The target is a GGDEF domain-containing protein from Burkholderiaceae, with the sequence: GVGAVAGWPRMSCAAPRPITMMIDVDHFKAYNDHYGHPDGDAALQAVARCIQANLRRPGDLAARYGGEEFCVVLPGSDLDSANVVAETIRRAILVLNIPHARSASTALTVSIGAASGTPASSGEPRAATLTKAADAQLYRAKTSGRNRTMP

Its site is a largely hydrophobic patch of strands bordered by helices and loops. The starting design is a 69-residue minibinder: MSDDEEERQFIEAVIILVEILIEKNKKKGKKKGKPITLAALIFELLNPDPDVRKLIEEVLEYYVERYKQ

Structure prediction before any mutation:
């Protein structure tokens, strides 16, 4: 019974806007091509653990979104706070110092895009809007040189 | 923030994450083969907290019932 979940929020235009982050492992296809898929799987597991370890509030949620992509939802955050979290994650992954022979940075890195929820006048479905906005920022991070957070 | 507000924000975050994962899986190039199962979505989570898993199960049950309509 989801009906028992208080304040089922798909009508909540006035509620605080959650932040969505999309995280993508830079040059991951090249990583797998060079090191093999078992090493790629190990690298993704390390990235996943690093993301989880750097989400400190009880409501911060993360999941694997695709083969090399991760999604994070930060309830009750604003974009400035989310950018601090994103940069903490990005730097923590750099500290792992996983070698990447096919990357110019010589280490495995991630790119991150973050976006706040839609303004009250959006009218679009919430999940689609948040993913589209965060993906657009992720695209900017990748095209600006990777290994960075956007905005 | 009150405990009620924290709970609402947590529930909202779970709902949003589930909706995002469902939407992503509908758009996969091989989506004609199999619908996404509860076990597959739970496997993708990075937060193995039992309370989070239980709430996700409730949200998915809601969407499965609505999706059949």
């Amino acid at each position: 019974g989801v009906g028992a979940v208080a304040g089922w929020p798909r009508m909540s235009c006035a509620a605080p806007r959650p932040i969505t982050m999309m995280i993508d492992v830079d040059h991951f296809k090249a990583y797998n091509d060079h090191y093999g898929h078992p090493d790629g799987d190990a690298a993704l597991q390390a990235v996943a653990r690093c993301i989880q370890a750097n989400l400190r509030r009880p409501g911060d949620l993360a999941a694997r979104y695709g083969g090399e992509e991760f999604c994070v939802v930060l309830p009750g955050s604003d974009l400035d706070s989310a950018n601090v979290v994103a940069e903490t994650i990005r730097r923590a992954i750099l500290v792992l110092n996983i070698p990447h022979a096919r990357s110019a940075s010589t280490a495995l890195t991630v790119s991150i895009g973050a976006a706040s929820g839609t303004p009250a006048s959006s009218g679009e479905p919430r999940a689609a809007t948040l993913t589209k906005a965060a993906d657009a920022q992720l695209y900017r991070a990748k095209t600006s040189g990777r290994n960075r957070t956007m905005p | 923030m009150s405990d009620d507000e924290e709970e609402r924000q947590f529930i909202e975050a779970v709902i949003i994450l589930v909706e995002i994962l469902i939407e992503k899986n509908k758009k996969k190039g091989k989506k004609k083969g199999k619908p996404i199962t509860l076990a597959a979505l739970i496997f993708e989570l990075l937060n193995p907290d039992p309370d989070v898993r239980k709430l996700i199960e409730e949200v998915l049950e809601y969407y499965v019932e609505r999706y059949k309509q």

No experiment stands behind these structures or binding outcomes; all are predictions. Each candidate modifies the parent sequence, the best binder so far, and only improvements are carried forward. Contacts are described from binder residue to target partner.

The first candidate is Leu21→Phe + Glu44→Leu + Leu55→Trp. Leu21, in helix 1, touches target Ala63, loop residue Glu44 shares a backbone hydrogen bond with Arg64, and Leu55, in helix 2, has no steady partner. Predicted engagement wanes sharply. No reliable pose emerges to explain why.

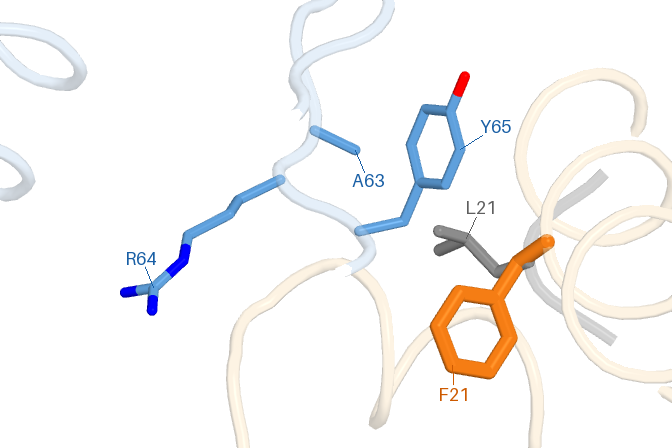
Leu21→Phe near target Ala63, Arg64 and Tyr65, with the old side chain gray, the new orange and target residues blue. Each close-up shows one of several predicted models, with close polar atoms joined by dashes; only those that persist from model to model count as bonds in the text.

In Phe10→Ile + Glu19→Trp + Pro48→Ala, Phe10 starts against target Gly59, Glu19 forms a salt bridge with Arg126, and loop residue Pro48 is unengaged. Benchmarked against the parent sequence, this candidate ranks lower for predicted binding. Its placement is uncertain, leaving the cause open.

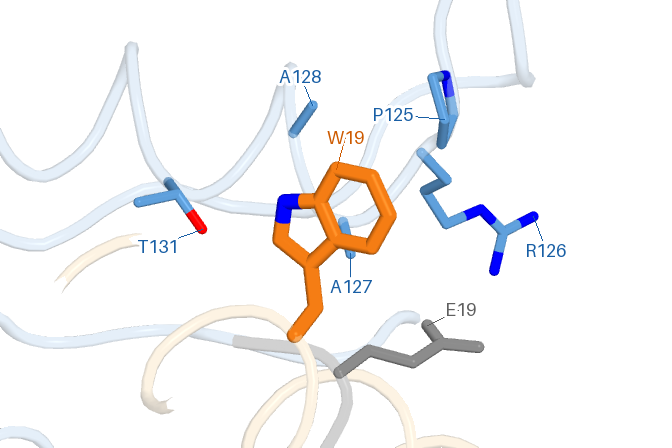
Glu19→Trp near target Arg126, Ala127 and Ala128.

Ile11→Tyr + Val14→Asn + Pro48→Leu alters one contacting residue, Val14, which rests on target Leu61. The combination renders the binder far less potent in prediction. No dependable pose results, though polar asparagine may suit that leucine poorly.

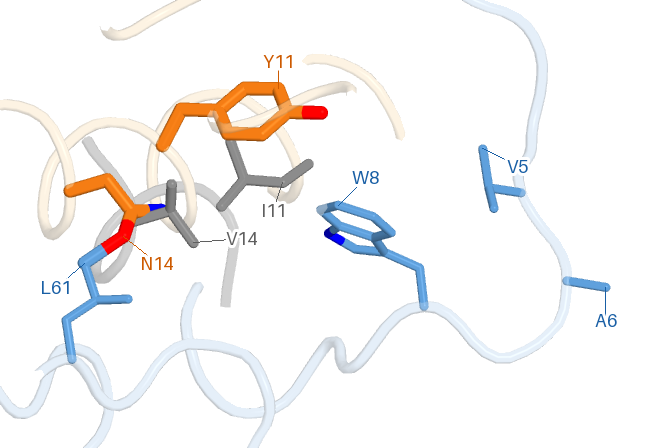
Val14→Asn + Ile11→Tyr near target Val5, Trp8 and Leu61.

Phe10→Leu + Lys24→Pro replaces helix 1 residues touching target Gly59 and Tyr65, respectively. The computed binding verdict is neutral, and the parent sequence stays. Leu10 only grazes the target and Pro24 disengages, suggesting that neither original contact is essential in this pose.

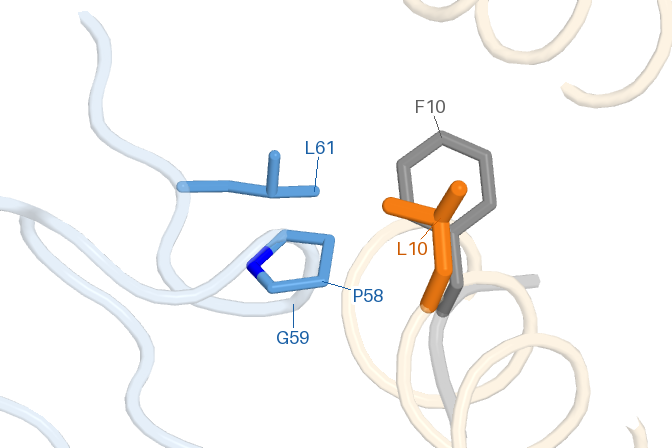
Phe10→Leu near target Pro58, Gly59 and Leu61.

Asp4→Glu + Glu44→Arg changes an unengaged helix 1 residue and the loop partner of target Arg64. Modelled engagement intensifies, and both replacements are kept. Arg44 preserves the backbone bond, while binder Lys24 gains a salt bridge to Asp135 and Glu19 loses its own to Arg126. The benefit may be indirect.

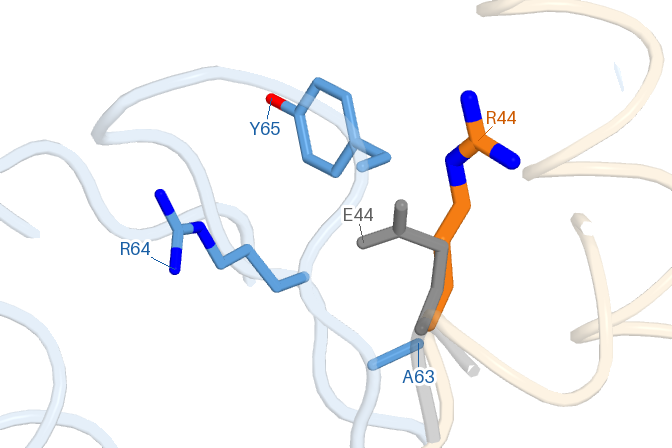
Glu44→Arg near target Ala63, Arg64 and Tyr65.

Next comes Ile16→Leu + Leu46→Pro. Ile16, in helix 1, touches target Pro18 and Val73; loop residue Leu46 nestles against Ala48, Ala63 and Phe70 and hydrogen-bonds through its backbone to Gln52 and Ala62. The candidate ranks lower for predicted binding. Leu16 adds Ala127 and Leu130, but the pose shifts and binder Pro46 and Arg44 lose their holds. Proline lacks a backbone NH, which plausibly disrupts this loop pairing.

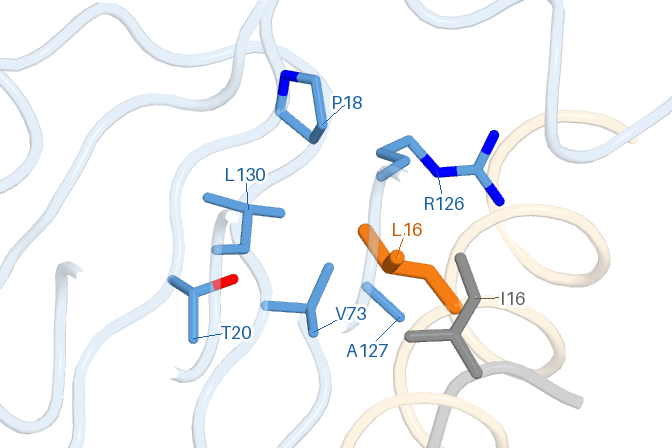
Ile16→Leu near target Pro18, Val73, Ala127 and Leu130.

For Glu19→Trp + Pro48→His, Glu19 initially skims target Ala127 and Pro48 leans on Gln52. The pair renders the binder less potent in the model. Trp19 covers Ala127 and Ala128, but His48 is unengaged and Arg44 loses its backbone bond as the pose moves. These losses may outweigh the added packing.

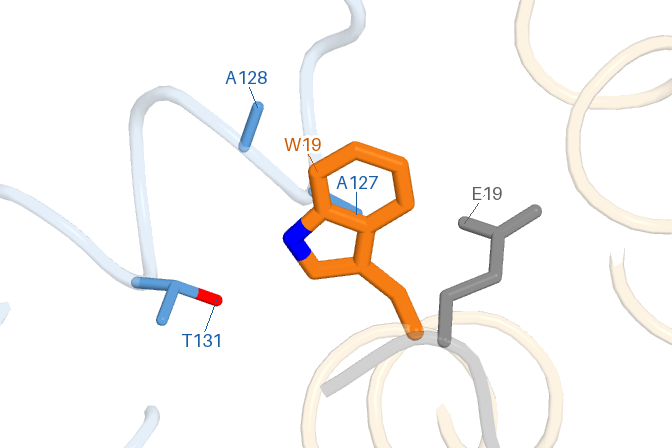
Glu19→Trp near target Ala127, Ala128 and Thr131.

In Ala13→Met + Glu23→Met + Leu45→Val, Ala13 starts against target Leu61 and Pro75, Glu23 brushes Ala128 and Thr131, and Leu45 brushes Ala62 and Ala63. The predicted verdict is favorable, making this the parent sequence. In a shifted pose, Met13 reaches Pro18, Gly59, Val73, Leu74 and Pro75, Met23 lies on Ala127, Ala128 and Thr131, and Val45 stays peripheral. The flexible, nonpolar methionines probably fill space beside helix 1, though neither is tested alone.

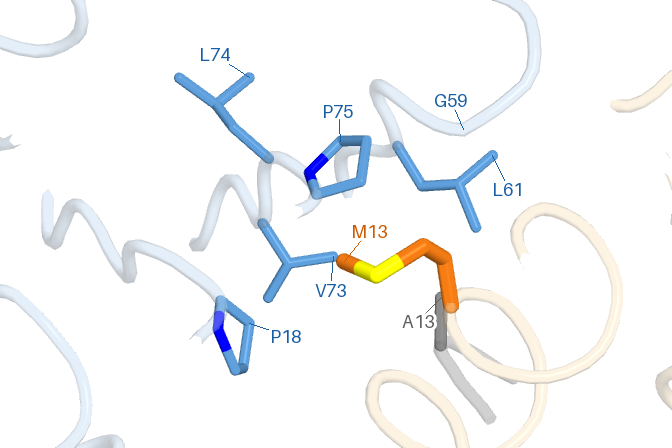
Ala13→Met near target Pro18, Val73 and Pro75, with the old binder laid onto the new pose.

Glu12→Tyr + Leu55→Glu replaces a glutamate grazing target Met11 and Pro16, and a leucine without a steady partner. Predicted engagement falls steeply. Tyr12 meets Met11, Glu55 stays unengaged, and binder Ile16 loses Pro18. A charge at 55 might disturb the binder's own packing.

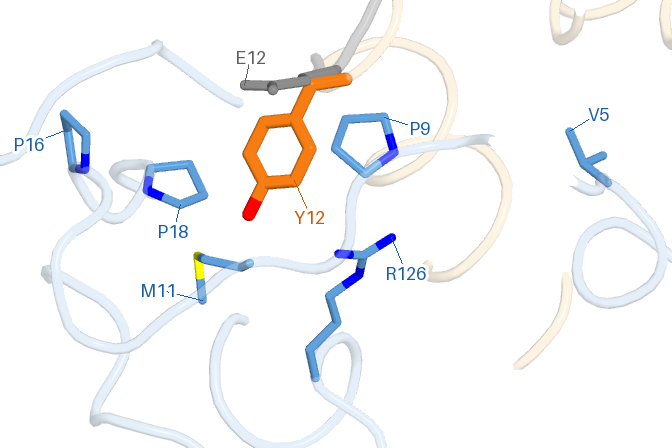
Glu12→Tyr near target Met11, Pro16 and Pro18.

Ile11→Val + Val45→Thr + Val59→Ala involves little existing contact, only Val45 skimming target Ala62 and Ala63. Against the parent sequence, it ranks far lower for computed binding. Thr45 remains marginal, while Val11 and Ala59 both reach Trp8, so the contacts do not explain the drop.

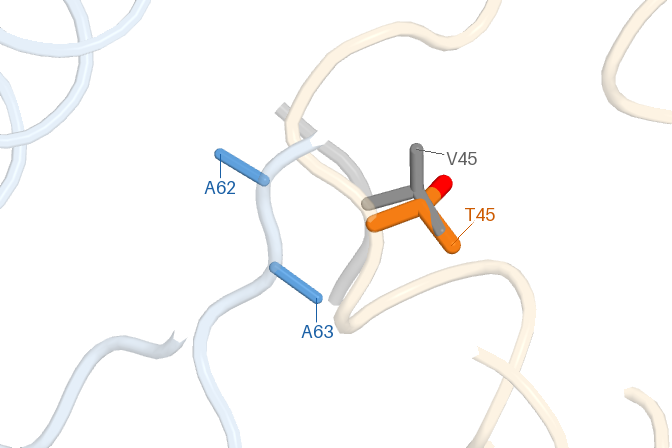
Val45→Thr near target Ala62 and Ala63.

With Ile16→Leu + Arg44→Tyr, the outgoing isoleucine touches target Pro18 and Arg126, and the arginine bonds to the Arg64 backbone. The pair is predicted to make the binder less potent. Leu16 finds broader nonpolar contact, but Tyr44 detaches, so weaker loop anchoring is a likely cause.

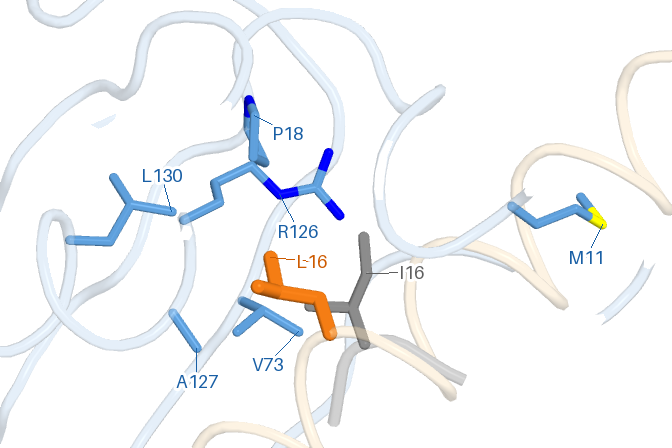
Ile16→Leu near target Pro18, Val73, Arg126 and Leu130.

Leu17→Met + Leu21→Phe changes the middle of helix 1, where Leu17 sits on target Leu61, Ala63 and Val73, and Leu21 on Ala63. The modelled verdict is strongly unfavorable. Met17 adds Ala62 and Phe21 moves to Tyr65, while binder Met13 loses Gly59 and Val73. Longer or bulkier side chains may unseat the helix.

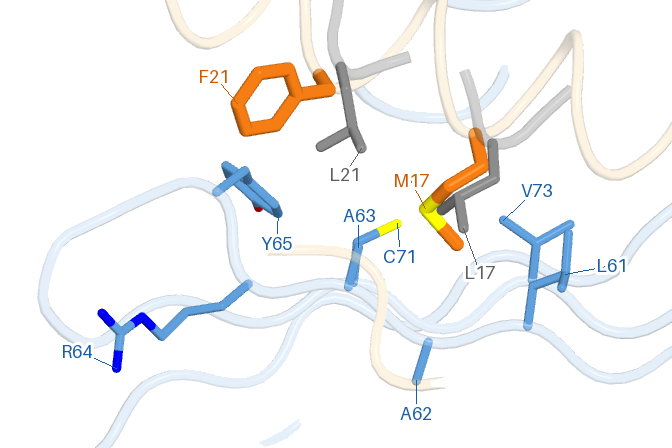
Leu17→Met + Leu21→Phe near target Leu61, Ala63, Tyr65 and Val73.

Phe10→Leu + Ile15→Lys replaces residues resting on target Pro58 and Trp8, respectively. Computed engagement wanes. Leu10 makes only glancing contact, and Lys15 still meets Trp8. Since Leu10 was tolerated earlier, a charge beside the aromatic ring is the likelier, though unproven, cause.

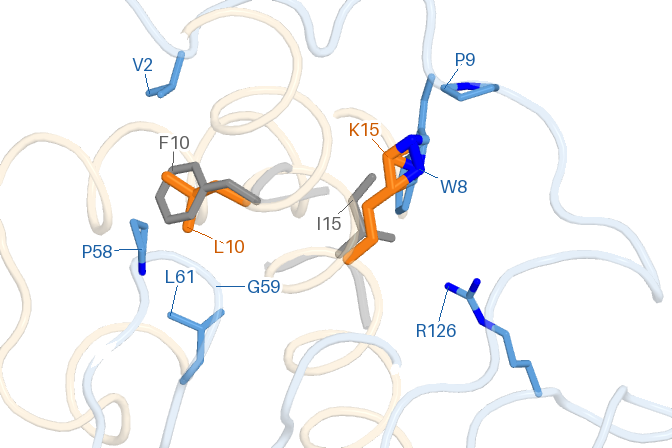
Phe10→Leu + Ile15→Lys near target Trp8, Pro58 and Gly59.

Ile16→Leu + Leu46→Pro returns, now alongside binder Met13, Met23 and Val45. Ile16 touches target Pro18 and Arg126, while Leu46 bonds to the Ala62 backbone and contacts Ala48, Ile51 and Phe70. The candidate ranks higher for predicted binding and becomes the parent sequence. Leu16 meets Pro18, Ala127 and Leu130, Pro46 merely brushes Gln52, and a shifted pose brings binder Leu17 onto Ala62 and Cys71. The intervening replacements apparently permit a seating that no longer needs Leu46.

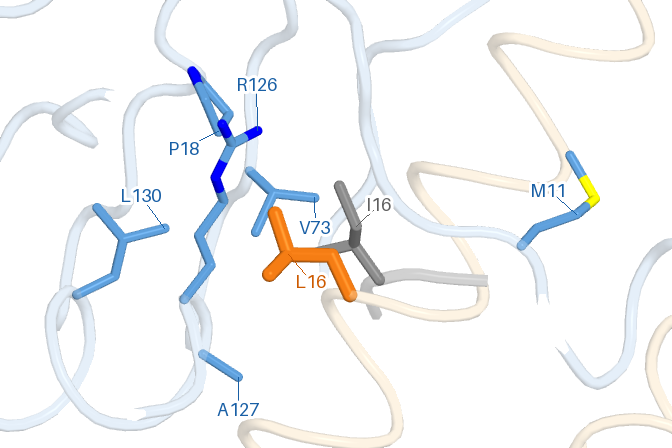
Ile16→Leu near target Pro18, Ala127 and Leu130.

In Gln9→Leu + Lys28→Glu, both in helix 1, Gln9 starts on target Pro75 and Lys28 has no steady partner. The pair renders the binder more potent in prediction and is kept. Leu9 spans Pro58, Gly59 and Pro75, Glu28 grazes Tyr65, and binder Lys34 gains Tyr65 and Gly66. Leucine plausibly suits the nonpolar proline rings, though Glu28 may contribute.

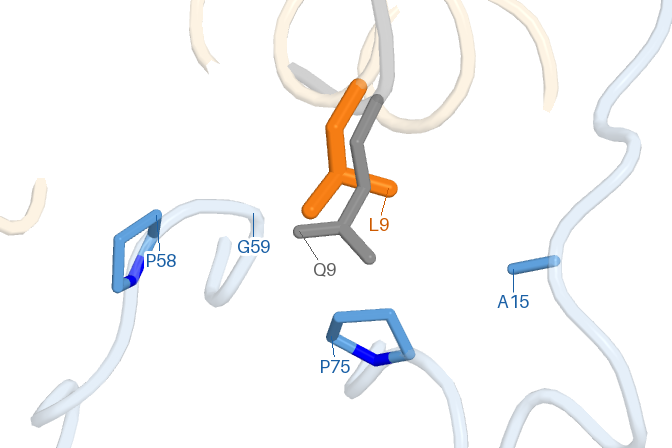
Gln9→Leu near target Pro58, Gly59 and Pro75.

Pro46→Trp + Tyr63→Leu changes light contacts: Pro46 with target Gln52, and Tyr63, in helix 2, with Pro9 and Met11. The predicted verdict is strongly unfavorable. Trp46 presses on Gln52, Leu63 disengages, and the pose shifts, taking binder Leu9 off Pro58 and Gly59. The large ring may displace the binder.

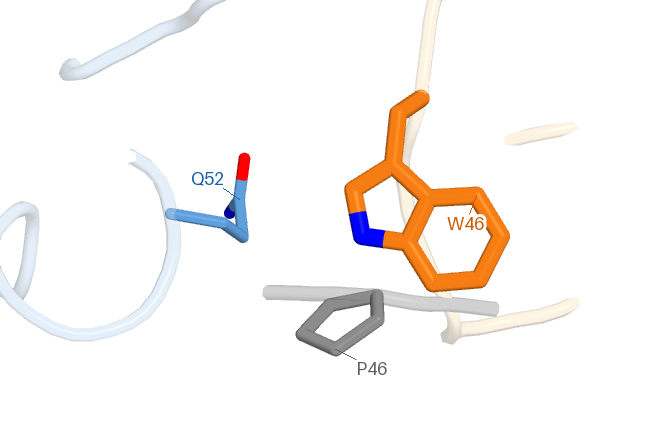
Pro46→Trp near target Gln52, with the old binder laid onto the new pose.

Arg8→Glu + Pro48→Asp replaces a helix 1 arginine skimming target Val5 and Met11, and a currently unengaged proline. Modelled engagement wanes sharply. Neither acid finds a partner, and binder Leu9 again loses Pro58 and Gly59 in an altered pose. The added negative charge may be responsible.

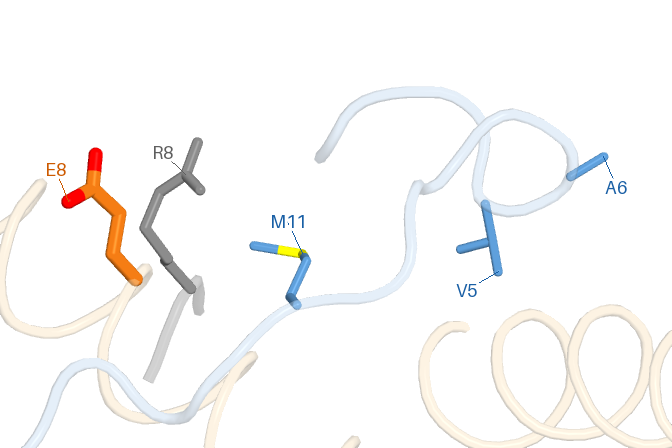
Arg8→Glu near target Val5, Ala6 and Met11.

Arg8→Glu + Asn47→Ser pairs the same charge reversal with a change at an unengaged loop position. It ranks far below the parent sequence for predicted binding. Neither new residue holds the target, and binder Ile11 and Ile15 lose Met11. Suspicion falls on the shared Glu8.

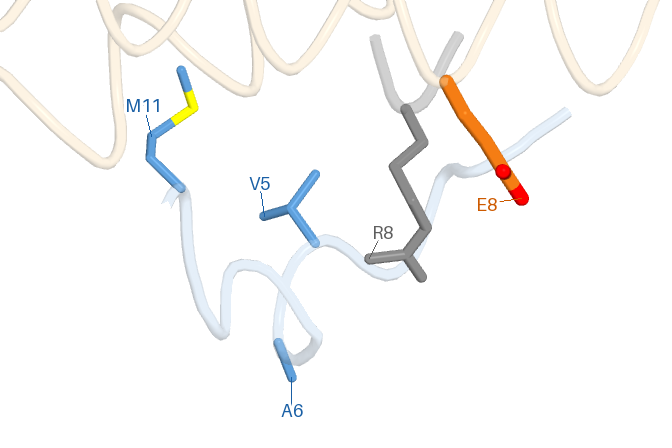
Arg8→Glu beside target Val5, Ala6 and Met11.

Arg8→Glu + Lys24→Pro + Glu57→Lys changes that arginine, an unengaged helix 2 glutamate, and Lys24, which now touches target Met22 and Tyr65 and forms salt bridges with Glu69 and Asp135. The binder is computed to be far less potent. None of the new residues makes steady contact. Pro24, tolerated earlier, now removes more interactions, but Glu8 could also account for the loss.

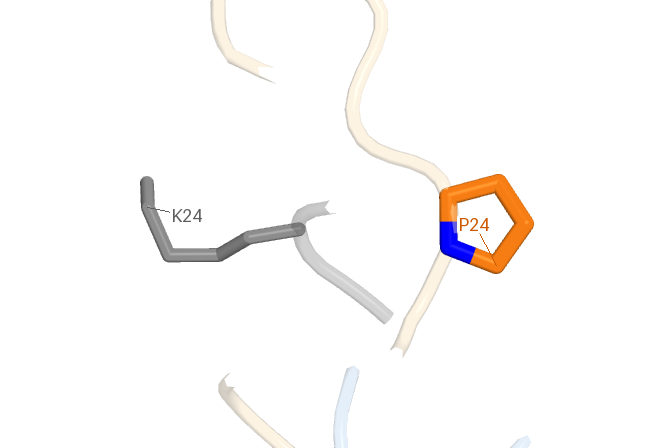
Lys24→Pro, with the old binder laid onto the new pose and no target residue close enough to draw.

The best design carries Asp4→Glu + Gln9→Leu + Ala13→Met + Ile16→Leu + Glu23→Met + Lys28→Glu + Glu44→Arg + Leu45→Val + Leu46→Pro. It ranks far above the start for predicted binding, with a confidently modelled interface. Its sequence is: MSDEEEERLFIEMVILLVEILIMKNKKEGKKKGKPITLAALIFRVPNPDPDVRKLIEEVLEYYVERYKQ

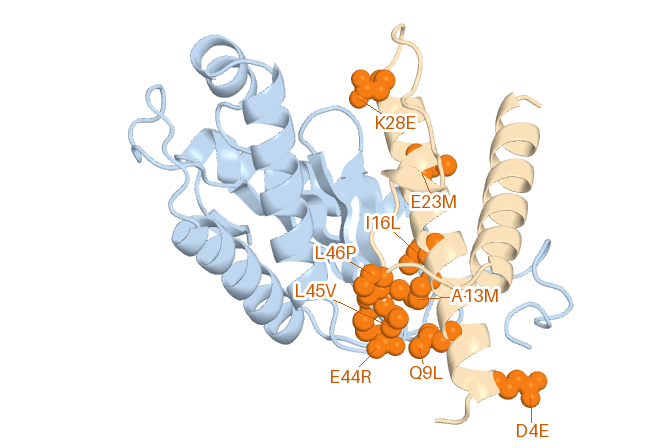
The final complex, with the target pale blue, the binder pale orange and side chains differing from the start as orange spheres.

Against this target, the predictions favor a helix with an aliphatic face. Binder Leu9 and Met13 cover the patch around target Gly59 and Pro75; Val14, Leu17 and Leu21 lie along the strand from Leu61 to Tyr65; and Leu16, Ile20 and Met23 gather around Ala127. Positive charge suits the edge of this face, where binder Lys24 pairs with Glu69 and Asp135, and Lys27 with Asp135.

The binder's loop supplies backbone hydrogen bonds, finally from Ala40 to target Arg64 and from Ile42 to Ala62. Hydrophobic Ile42 occupies the spot by target Ala48 and Phe70 that binder Leu46 once held. In helix 2, Leu55, Val59 and Tyr62 offer nonpolar surface to target Trp8.

The predictions disfavor combinations with an acid at binder position 8 or 55, a polar or charged residue at 14 or 15, or a large aromatic at 19, 21, 44 or 46. Because replacements always come in groups, these preferences remain inferences. They also depend on context: Ile16→Leu + Leu46→Pro lowers predicted binding in one parent sequence and raises it in another.